The target is Redox-active disulfide protein 1 from Ferroglobus placidus.

Target sequence: MKFLMNNKSIFTDFDKTDKMLYIPPLEVKMEVRKMVVIKLLTSPTCPYCPRAREVLRKFAQERDDVIVVELSVTTEEGLKEAMKYGISGVPAIIINDRYVLLGVPRIEELRRLVEEAKGVIA

Starting nanobody, numbered sequentially along its chain: QVQLQESGGGLVQAGGSLRLSCAASGSISSSDFMGWYRQAPGKEREFVAAITYGGTTAYADSVKGRFTISRDNAKNTVYLQMNSLKPEDTAVYYCAVIVFGVNGGLYWGQGTQVTVSS

Here is the predicted structure of the unmutated complex.
Amino acid sequence: MKFLMNNKSIFTDFDKTDKMLYIPPLEVKMEVRKMVVIKLLTSPTCPYCPRAREVLRKFAQERDDVIVVELSVTTEEGLKEAMKYGISGVPAIIINDRYVLLGVPRIEELRRLVEEAKGVIA
Amino acid sequence: QVQLQESGGGLVQAGGSLRLSCAASGSISSSDFMGWYRQAPGKEREFVAAITYGGTTAYADSVKGRFTISRDNAKNTVYLQMNSLKPEDTAVYYCAVIVFGVNGGLYWGQGTQVTVSS
Repeated sequence: MKFLMNNKSIFTDFDKTDKMLYIPPLEVKMEVRKMVVIKLLTSPTCPYCPRAREVLRKFAQERDDVIVVELSVTTEEGLKEAMKYGISGVPAIIINDRYVLLGVPRIEELRRLVEEAKGVIA
Repeated sequence: QVQLQESGGGLVQAGGSLRLSCAASGSISSSDFMGWYRQAPGKEREFVAAITYGGTTAYADSVKGRFTISRDNAKNTVYLQMNSLKPEDTAVYYCAVIVFGVNGGLYWGQGTQVTVSS
């Protein structure tokens, strides 16, 4: 897994690259205003979470405006997110801290909500 | 089914402490989370703290460092130790159980009033 690919490096490996990769200064600063953050809530025993992960991986590969972060509900951060949104089922998908999808998402639904999220100024 | 009974609320001066308790009757799975929410007059109910069966905790930013959640799995009881209380902590505090699963949901108690005077 290479660090320099946009959203593809978030899921797996980011700590081994501090001096091995060319990283243009502008990429380090990232355009956070235009990025949509998708949080995937999972649990260790969730049977449908691998499929949701694959859908989100494929979705993120086709674009450069999405960051996917996976959070287990057994961690402090994942538990906080689940409780904040009253989420009692996994997989759950939180888009830009605004939209919540339960279950394995459809790519068409992801496209629609990401475009809505980009059009809404919080 | 799960029934929740909160206790320990009351009136306290700013800077003081209270300890809330919530006993759950019924079956609590090792995959179920327990926690506390609160609702001030005219506001939406908000998350305060949660704890998993295994002891992982999470806190709202507004209470982190002042509140401590713990649980006694043998008694199906969750506690909220509230220190350094502020008038802004005034609310009805609700015990909650999150049942994860296909038919999961949130179960609420009746709530206990906490009033922090200046």

Every structure and every effect on binding described here comes from computation, not from an experiment.

Do glutamine in place of the binder's Thr56 and glutamate in place of its Val99 leave predicted binding intact? No, they impair it. Thr56 lies against the target's Thr74 and Thr75 and hydrogen-bonds to the Thr74 backbone, while Val99 only grazes target Ser88. The mutant cannot be placed reliably on the target, and we cannot blame either edit alone.

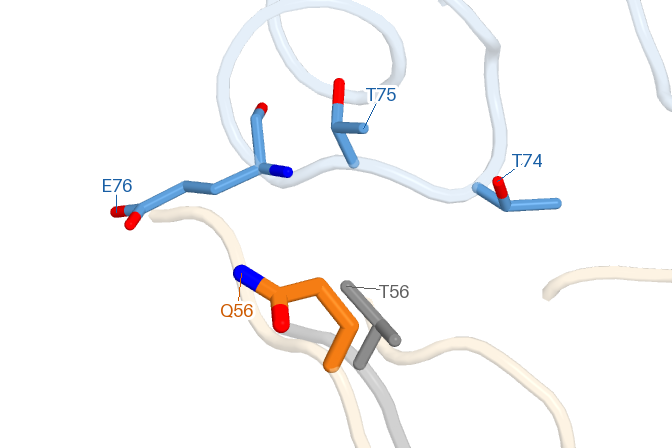
Glutamine in place of Thr56, with the old side chain gray, the new one orange, and target Thr74, Thr75 and Glu76 blue. Each close-up shows one of several predicted models, with close polar atoms joined by dashes; only those that persist from model to model count as bonds in the text.

Is the mutant with aspartate in place of Tyr59 better, worse or the same as the starting design? About the same, in the prediction. This CDR2 tyrosine hardly reaches target Lys80. Aspartate brings a negative charge near target Glu76, apparently at little cost, and we keep the starting design.

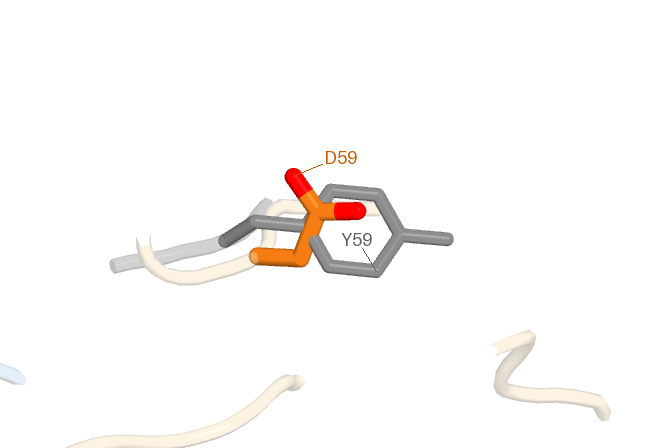
Aspartate in place of Tyr59, with no target residue near enough to draw.

Does tyrosine in place of both Val102 and Leu106, in CDR3, make the binder stickier? Yes, it is predicted to be far stickier. Leu106 only brushes target Gly86, whereas Tyr106 rests against Met83, Gly86 and Ser88, although the binder's Tyr37 stops packing against Met83. Position 102 makes no lasting contact either way, so the broad ring at 106 is the likelier contributor, but the pair cannot prove it. Both edits carry forward.

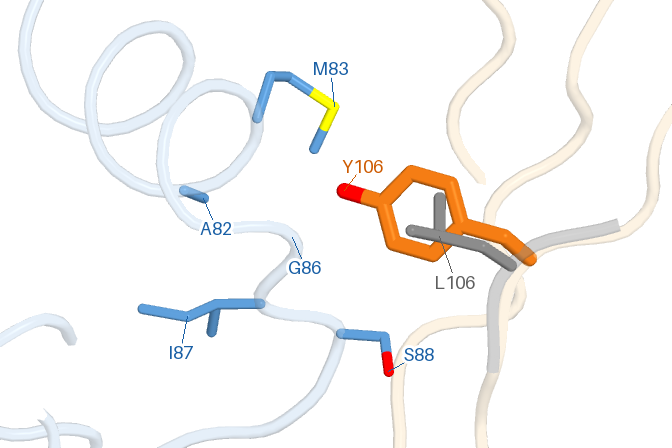
Tyrosine in place of Leu106, with target Ala82, Met83, Gly86, Ile87 and Ser88.

Does modelled binding hold up with leucine in place of Phe100? No, it weakens. This CDR3 ring covers target Val73 and the loop from Ile87 to Val90, while leucine reaches only Ser88. A new contact between the binder's Phe47 and target Lys80 evidently does not compensate.

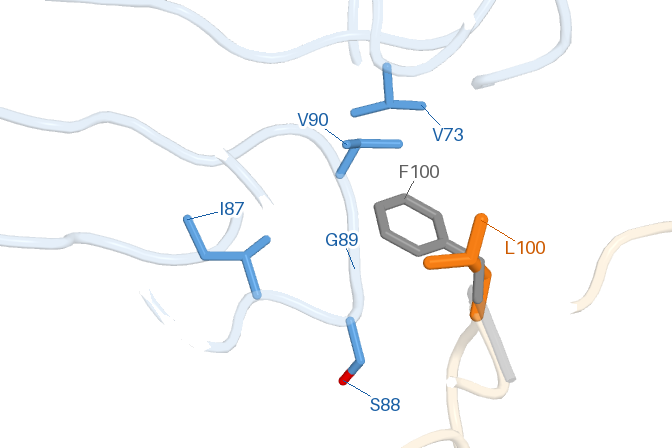
Leucine in place of Phe100, with target Val73 and Ile87 through Val90.

How does glycine in place of Ala50, in CDR2, compare with the best design so far? It is predicted to bind better, and we keep it. Alanine presses against target Leu79 and Met83, which glycine scarcely meets. In exchange, the binder's Tyr37 regains its packing against Met83, and Tyr106 settles against target Ile87 and hydrogen-bonds to its backbone. Removing a methyl group may let the surrounding residues seat better.

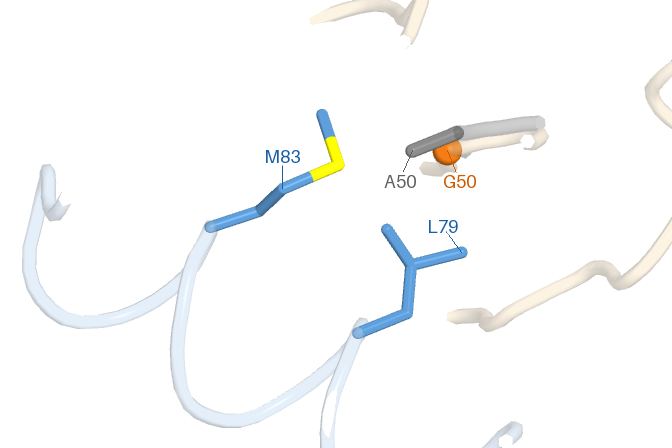
Glycine in place of Ala50, with target Leu79 and Met83.

Does tyrosine in place of Ile51 make the binder stickier? No, far less sticky by computation. This CDR2 isoleucine only skims target Leu79, and the mutant yields no trustworthy complex. So faint a contact does not explain so large a loss.

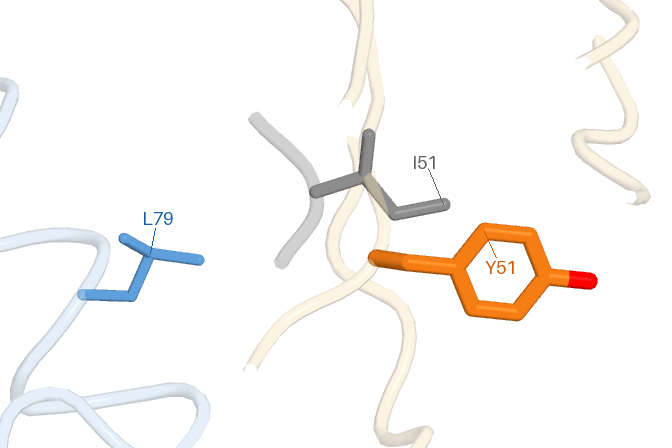
Tyrosine in place of Ile51, with target Leu79.

Do asparagine in place of Phe100 and tryptophan in place of Tyr106 leave binding intact? No, predicted binding suffers badly, and no dependable bound arrangement emerges. Both original rings lie against the target loop around Ile87 and Ser88. A small polar amide may cover too little, and tryptophan may fit poorly, but we cannot separate the two effects.

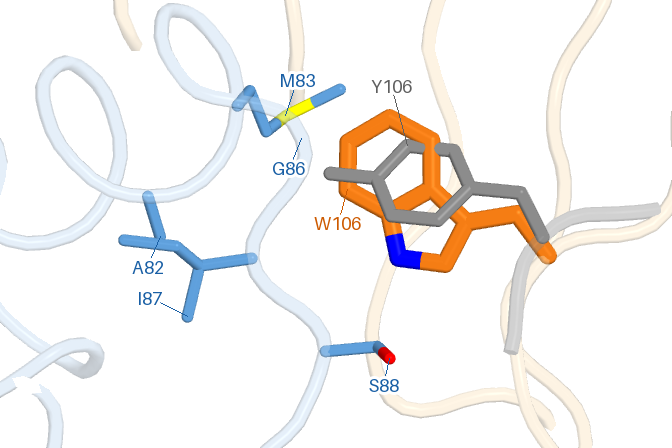
Tryptophan in place of Tyr106, overlaid on the earlier design's pose, with target Met83 and Gly86 through Ser88.

Is aspartate in place of Gly50 better, worse or the same for predicted binding? Far worse, with no reliable placement on the target. Gly50 faces the target's hydrophobic Leu79 and Met83, where a carboxylate would probably be both crowded and deprived of water.

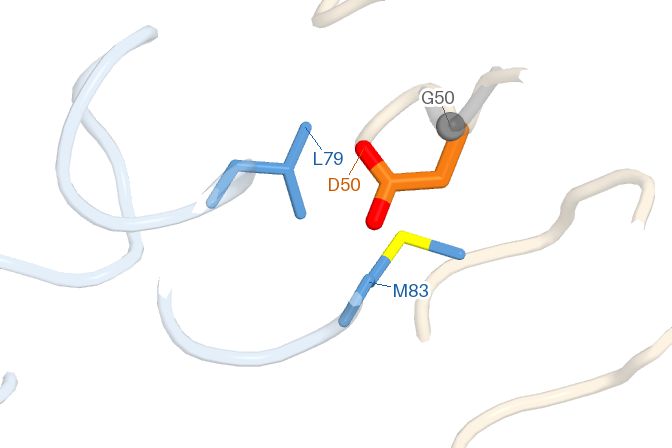
Aspartate in place of Gly50, overlaid on the earlier design's pose, with target Leu79 and Met83.

Does lysine in place of Tyr106 tighten the modelled grip? No, it loosens it greatly. Lysine still meets target Gly86, but gives up the packing against Ile87 and Ser88 and the bond to the Ile87 backbone. The damage seems to spread along CDR3: Phe100 leaves target Val73, and Gly101 loses its backbone hydrogen bond with Ser88.

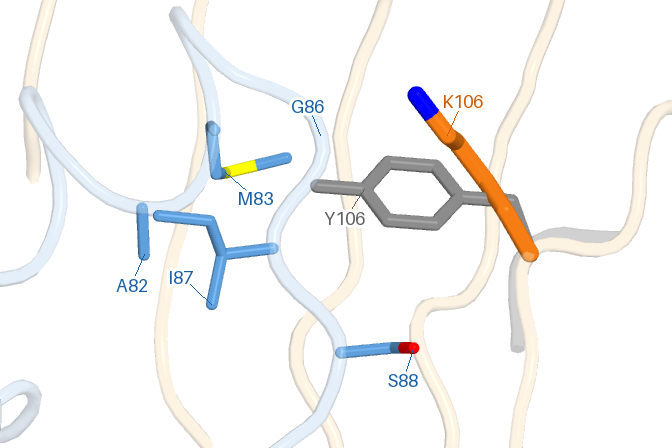
Lysine in place of Tyr106, with target Met83 and Gly86 through Ser88.

Does leucine in place of Tyr106, restoring the original residue, preserve binding? No, the prediction is weaker. Leucine hardly reaches target Gly86 and has no polar group to bond with Ile87. The binder's Phe100 also loses target Val73 and Val90, and Gly101 its bond with Ser88. Because Tyr102 is still present, this mutant shows that Tyr106 contributes in its own right.

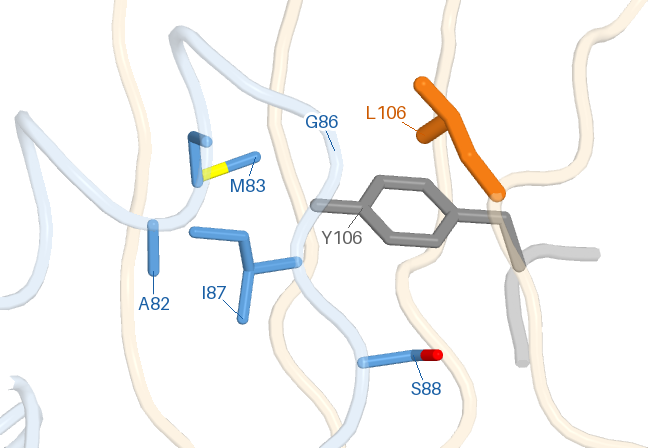
Leucine in place of Tyr106, with target Met83 and Gly86 through Ser88.

Is arginine in place of Tyr106 better, worse or the same as the best design so far? About the same in computed binding, so tyrosine stays. Arginine gives up target Ile87 and Ser88, but lies against Gly86 and hydrogen-bonds to the Met83 backbone. Positive charge alone therefore cannot explain lysine's result. Perhaps this position suits a flat group that can also donate a hydrogen bond to the target's backbone.

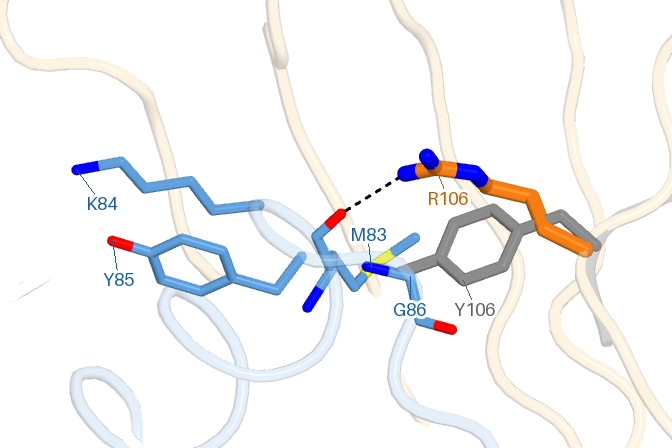
Arginine in place of Tyr106, with the old binder overlaid on the new pose beside target Met83 through Gly86.

Does methionine in place of Gly35, in CDR1, make the binder stickier? No, it is predicted to be much less sticky, and its position on the target becomes uncertain. Gly35 just meets target Met83, so a long side chain here plausibly takes the space that Met83 needs.

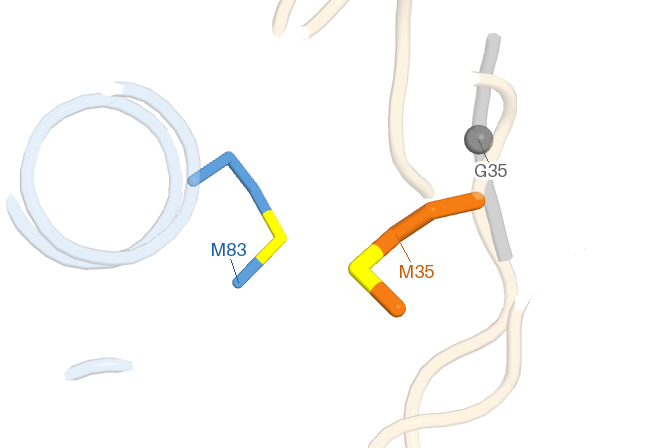
Methionine in place of Gly35, with target Met83.

Does phenylalanine in place of Gly50 leave predicted binding intact? No, it impairs it severely. The ring does press against target Leu79 and Met83, but the binder's Tyr37 loses its packing with Met83, and Tyr106 lets go of target Ile87. These are the very contacts that arrived with glycine, which suggests that room at position 50 matters more than direct contact.

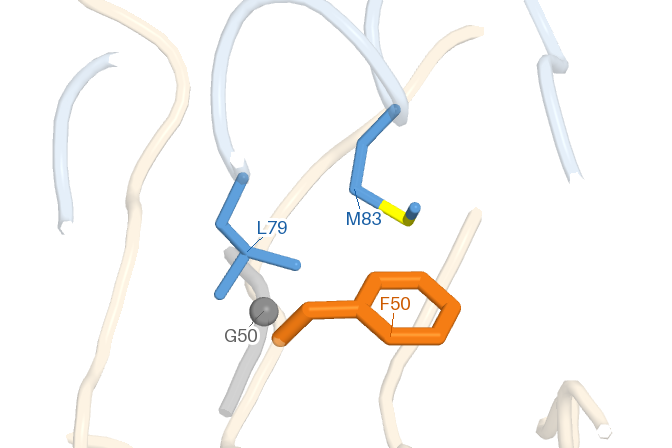
Phenylalanine in place of Gly50, with target Leu79 and Met83.

How does a mutant with alanine in place of Gly105 and lysine in place of Tyr106 compare? Its modelled binding is worse. Position 105 only grazes target Ser88 either way. Lysine here touches Gly86 and bonds to its backbone, but lacks tyrosine's hold on Ile87 and Ser88. Given its effect alone, lysine is the likelier cause.

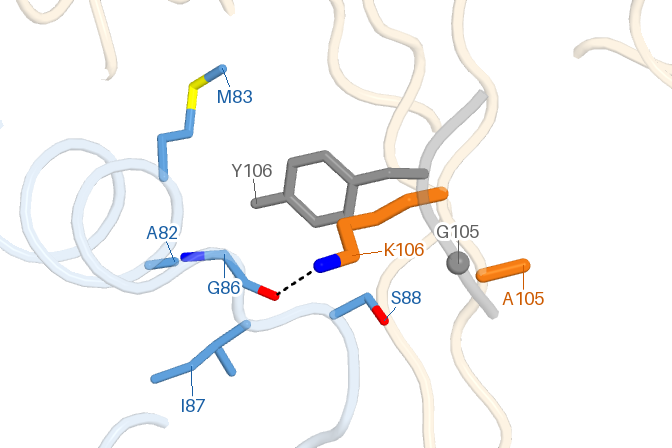
Alanine in place of Gly105 and lysine in place of Tyr106, with target Met83 and Gly86 through Ser88.

Does valine in place of Thr56 make the binder stickier? No, it is predicted to be about equally sticky, and threonine stays. The similarly shaped valine keeps the contacts with target Thr75 and Glu76 but cannot hydrogen-bond to the Thr74 backbone. That bond therefore seems dispensable.

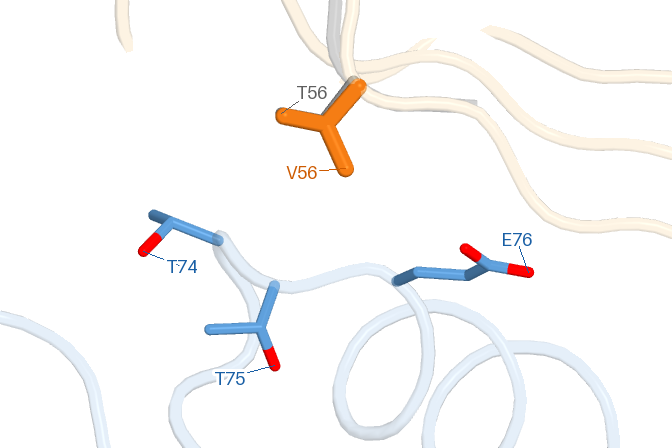
Valine in place of Thr56, with target Thr74, Thr75 and Glu76.

Does computed binding hold up with leucine in place of Ile98, in CDR3? No, it falls. Both isomers rest against target Ser88, but with leucine the binder's Tyr106 loses its packing and hydrogen bond with target Ile87. The branching of one side chain may thus help to position another.

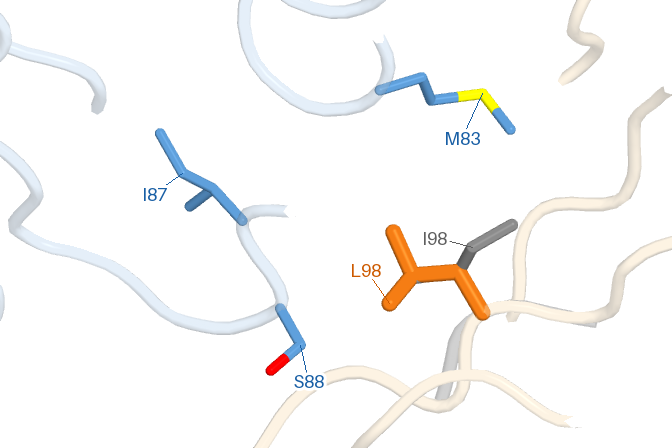
Leucine in place of Ile98, with target Met83, Ile87 and Ser88.

Is threonine in place of Phe33, in CDR1, better, worse or the same? Better in predicted binding, and it becomes the best design so far. Phe33 lies against target Val73 and Leu79, whereas threonine only brushes Leu79 and Met83. The binder's Phe100 now trades target Gly89 and Val90 for Leu79 and Ala82, and Gly101 gains a backbone hydrogen bond with Val90, although Thr52 leaves Leu79. The smaller residue probably makes room for CDR3 to settle differently.

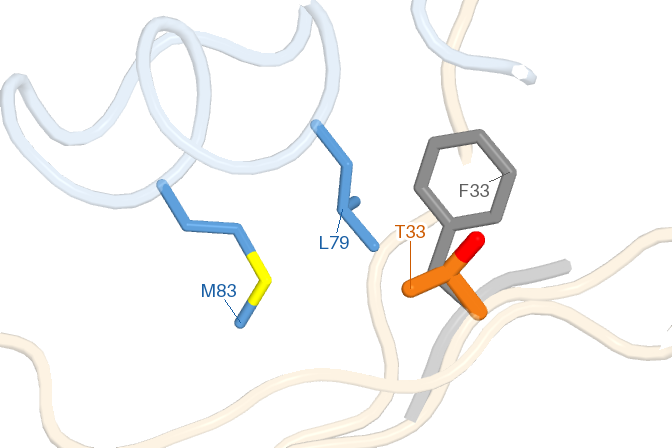
Threonine in place of Phe33, with the old binder overlaid on the new pose beside target Leu79 and Met83.

Does alanine in place of Gly105, on its own, make the binder stickier? No, the prediction is about level, so glycine stays. Either residue bonds to target Ser88 through its backbone, which needs no side chain. The binder's Gly104 adds another backbone bond to Ser88, without clear benefit.

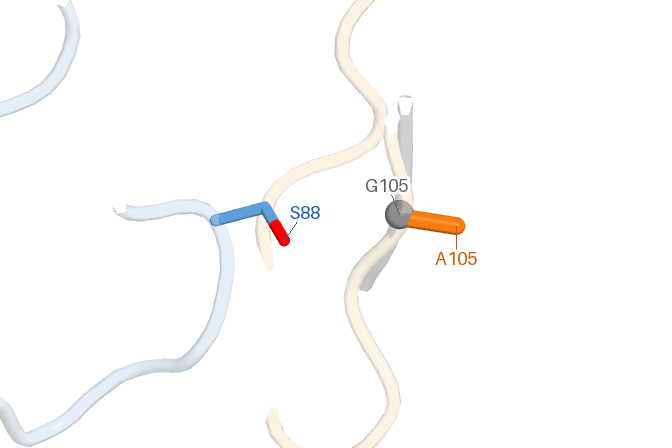
Alanine in place of Gly105, with target Ser88.

The best design overall carries threonine in place of Phe33, glycine in place of Ala50, and tyrosine in place of both Val102 and Leu106. It is predicted to bind far better than the starting nanobody, with a confidently modelled interface.

Final sequence: QVQLQESGGGLVQAGGSLRLSCAASGSISSSDTMGWYRQAPGKEREFVAGITYGGTTAYADSVKGRFTISRDNAKNTVYLQMNSLKPEDTAVYYCAVIVFGYNGGYYWGQGTQVTVSS

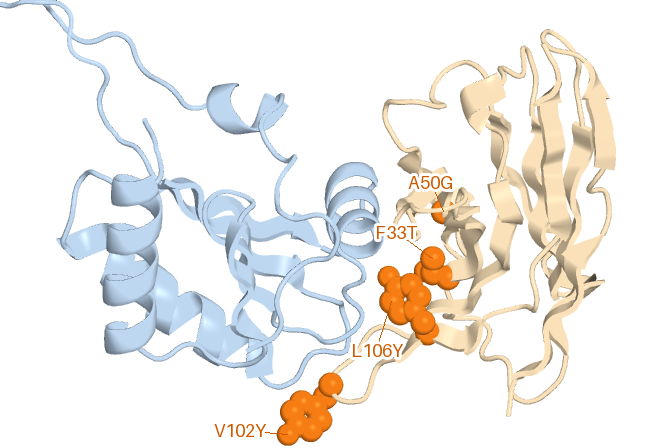
The final complex, with the target pale blue, the binder pale orange, and side chains that differ from the start as orange spheres.

What, then, does this target want from a binder? Along its loop from Gly86 to Val90, the predictions favor broad, flat side chains and hydrogen bonds involving the backbone. That means phenylalanine at binder position 100, isoleucine at 98, and tyrosine at 106, where arginine does about as well. The backbones of Gly101 and Gly105 fasten the same loop. Tyr102 ends up against target Tyr48, though its own contribution is untested.

Against the target's helix, around Leu79 and Met83, the predictions favor room: glycine at binder positions 35 and 50, and threonine over phenylalanine at 33. The binder's Tyr37, Phe47 and Ala58 line this helix, while Asp61 and Lys64 form salt bridges with target Lys80 and Glu76, respectively, although no mutant probes those five positions. Position 56 accepts threonine or valine.

The predictions argue against bulk or negative charge at 50, methionine at 35, tyrosine at 51, lysine at 106, and leucine at 98, 100 or 106. Above all, they favor judging a side chain by what it lets its neighbors do, as well as by what it touches itself.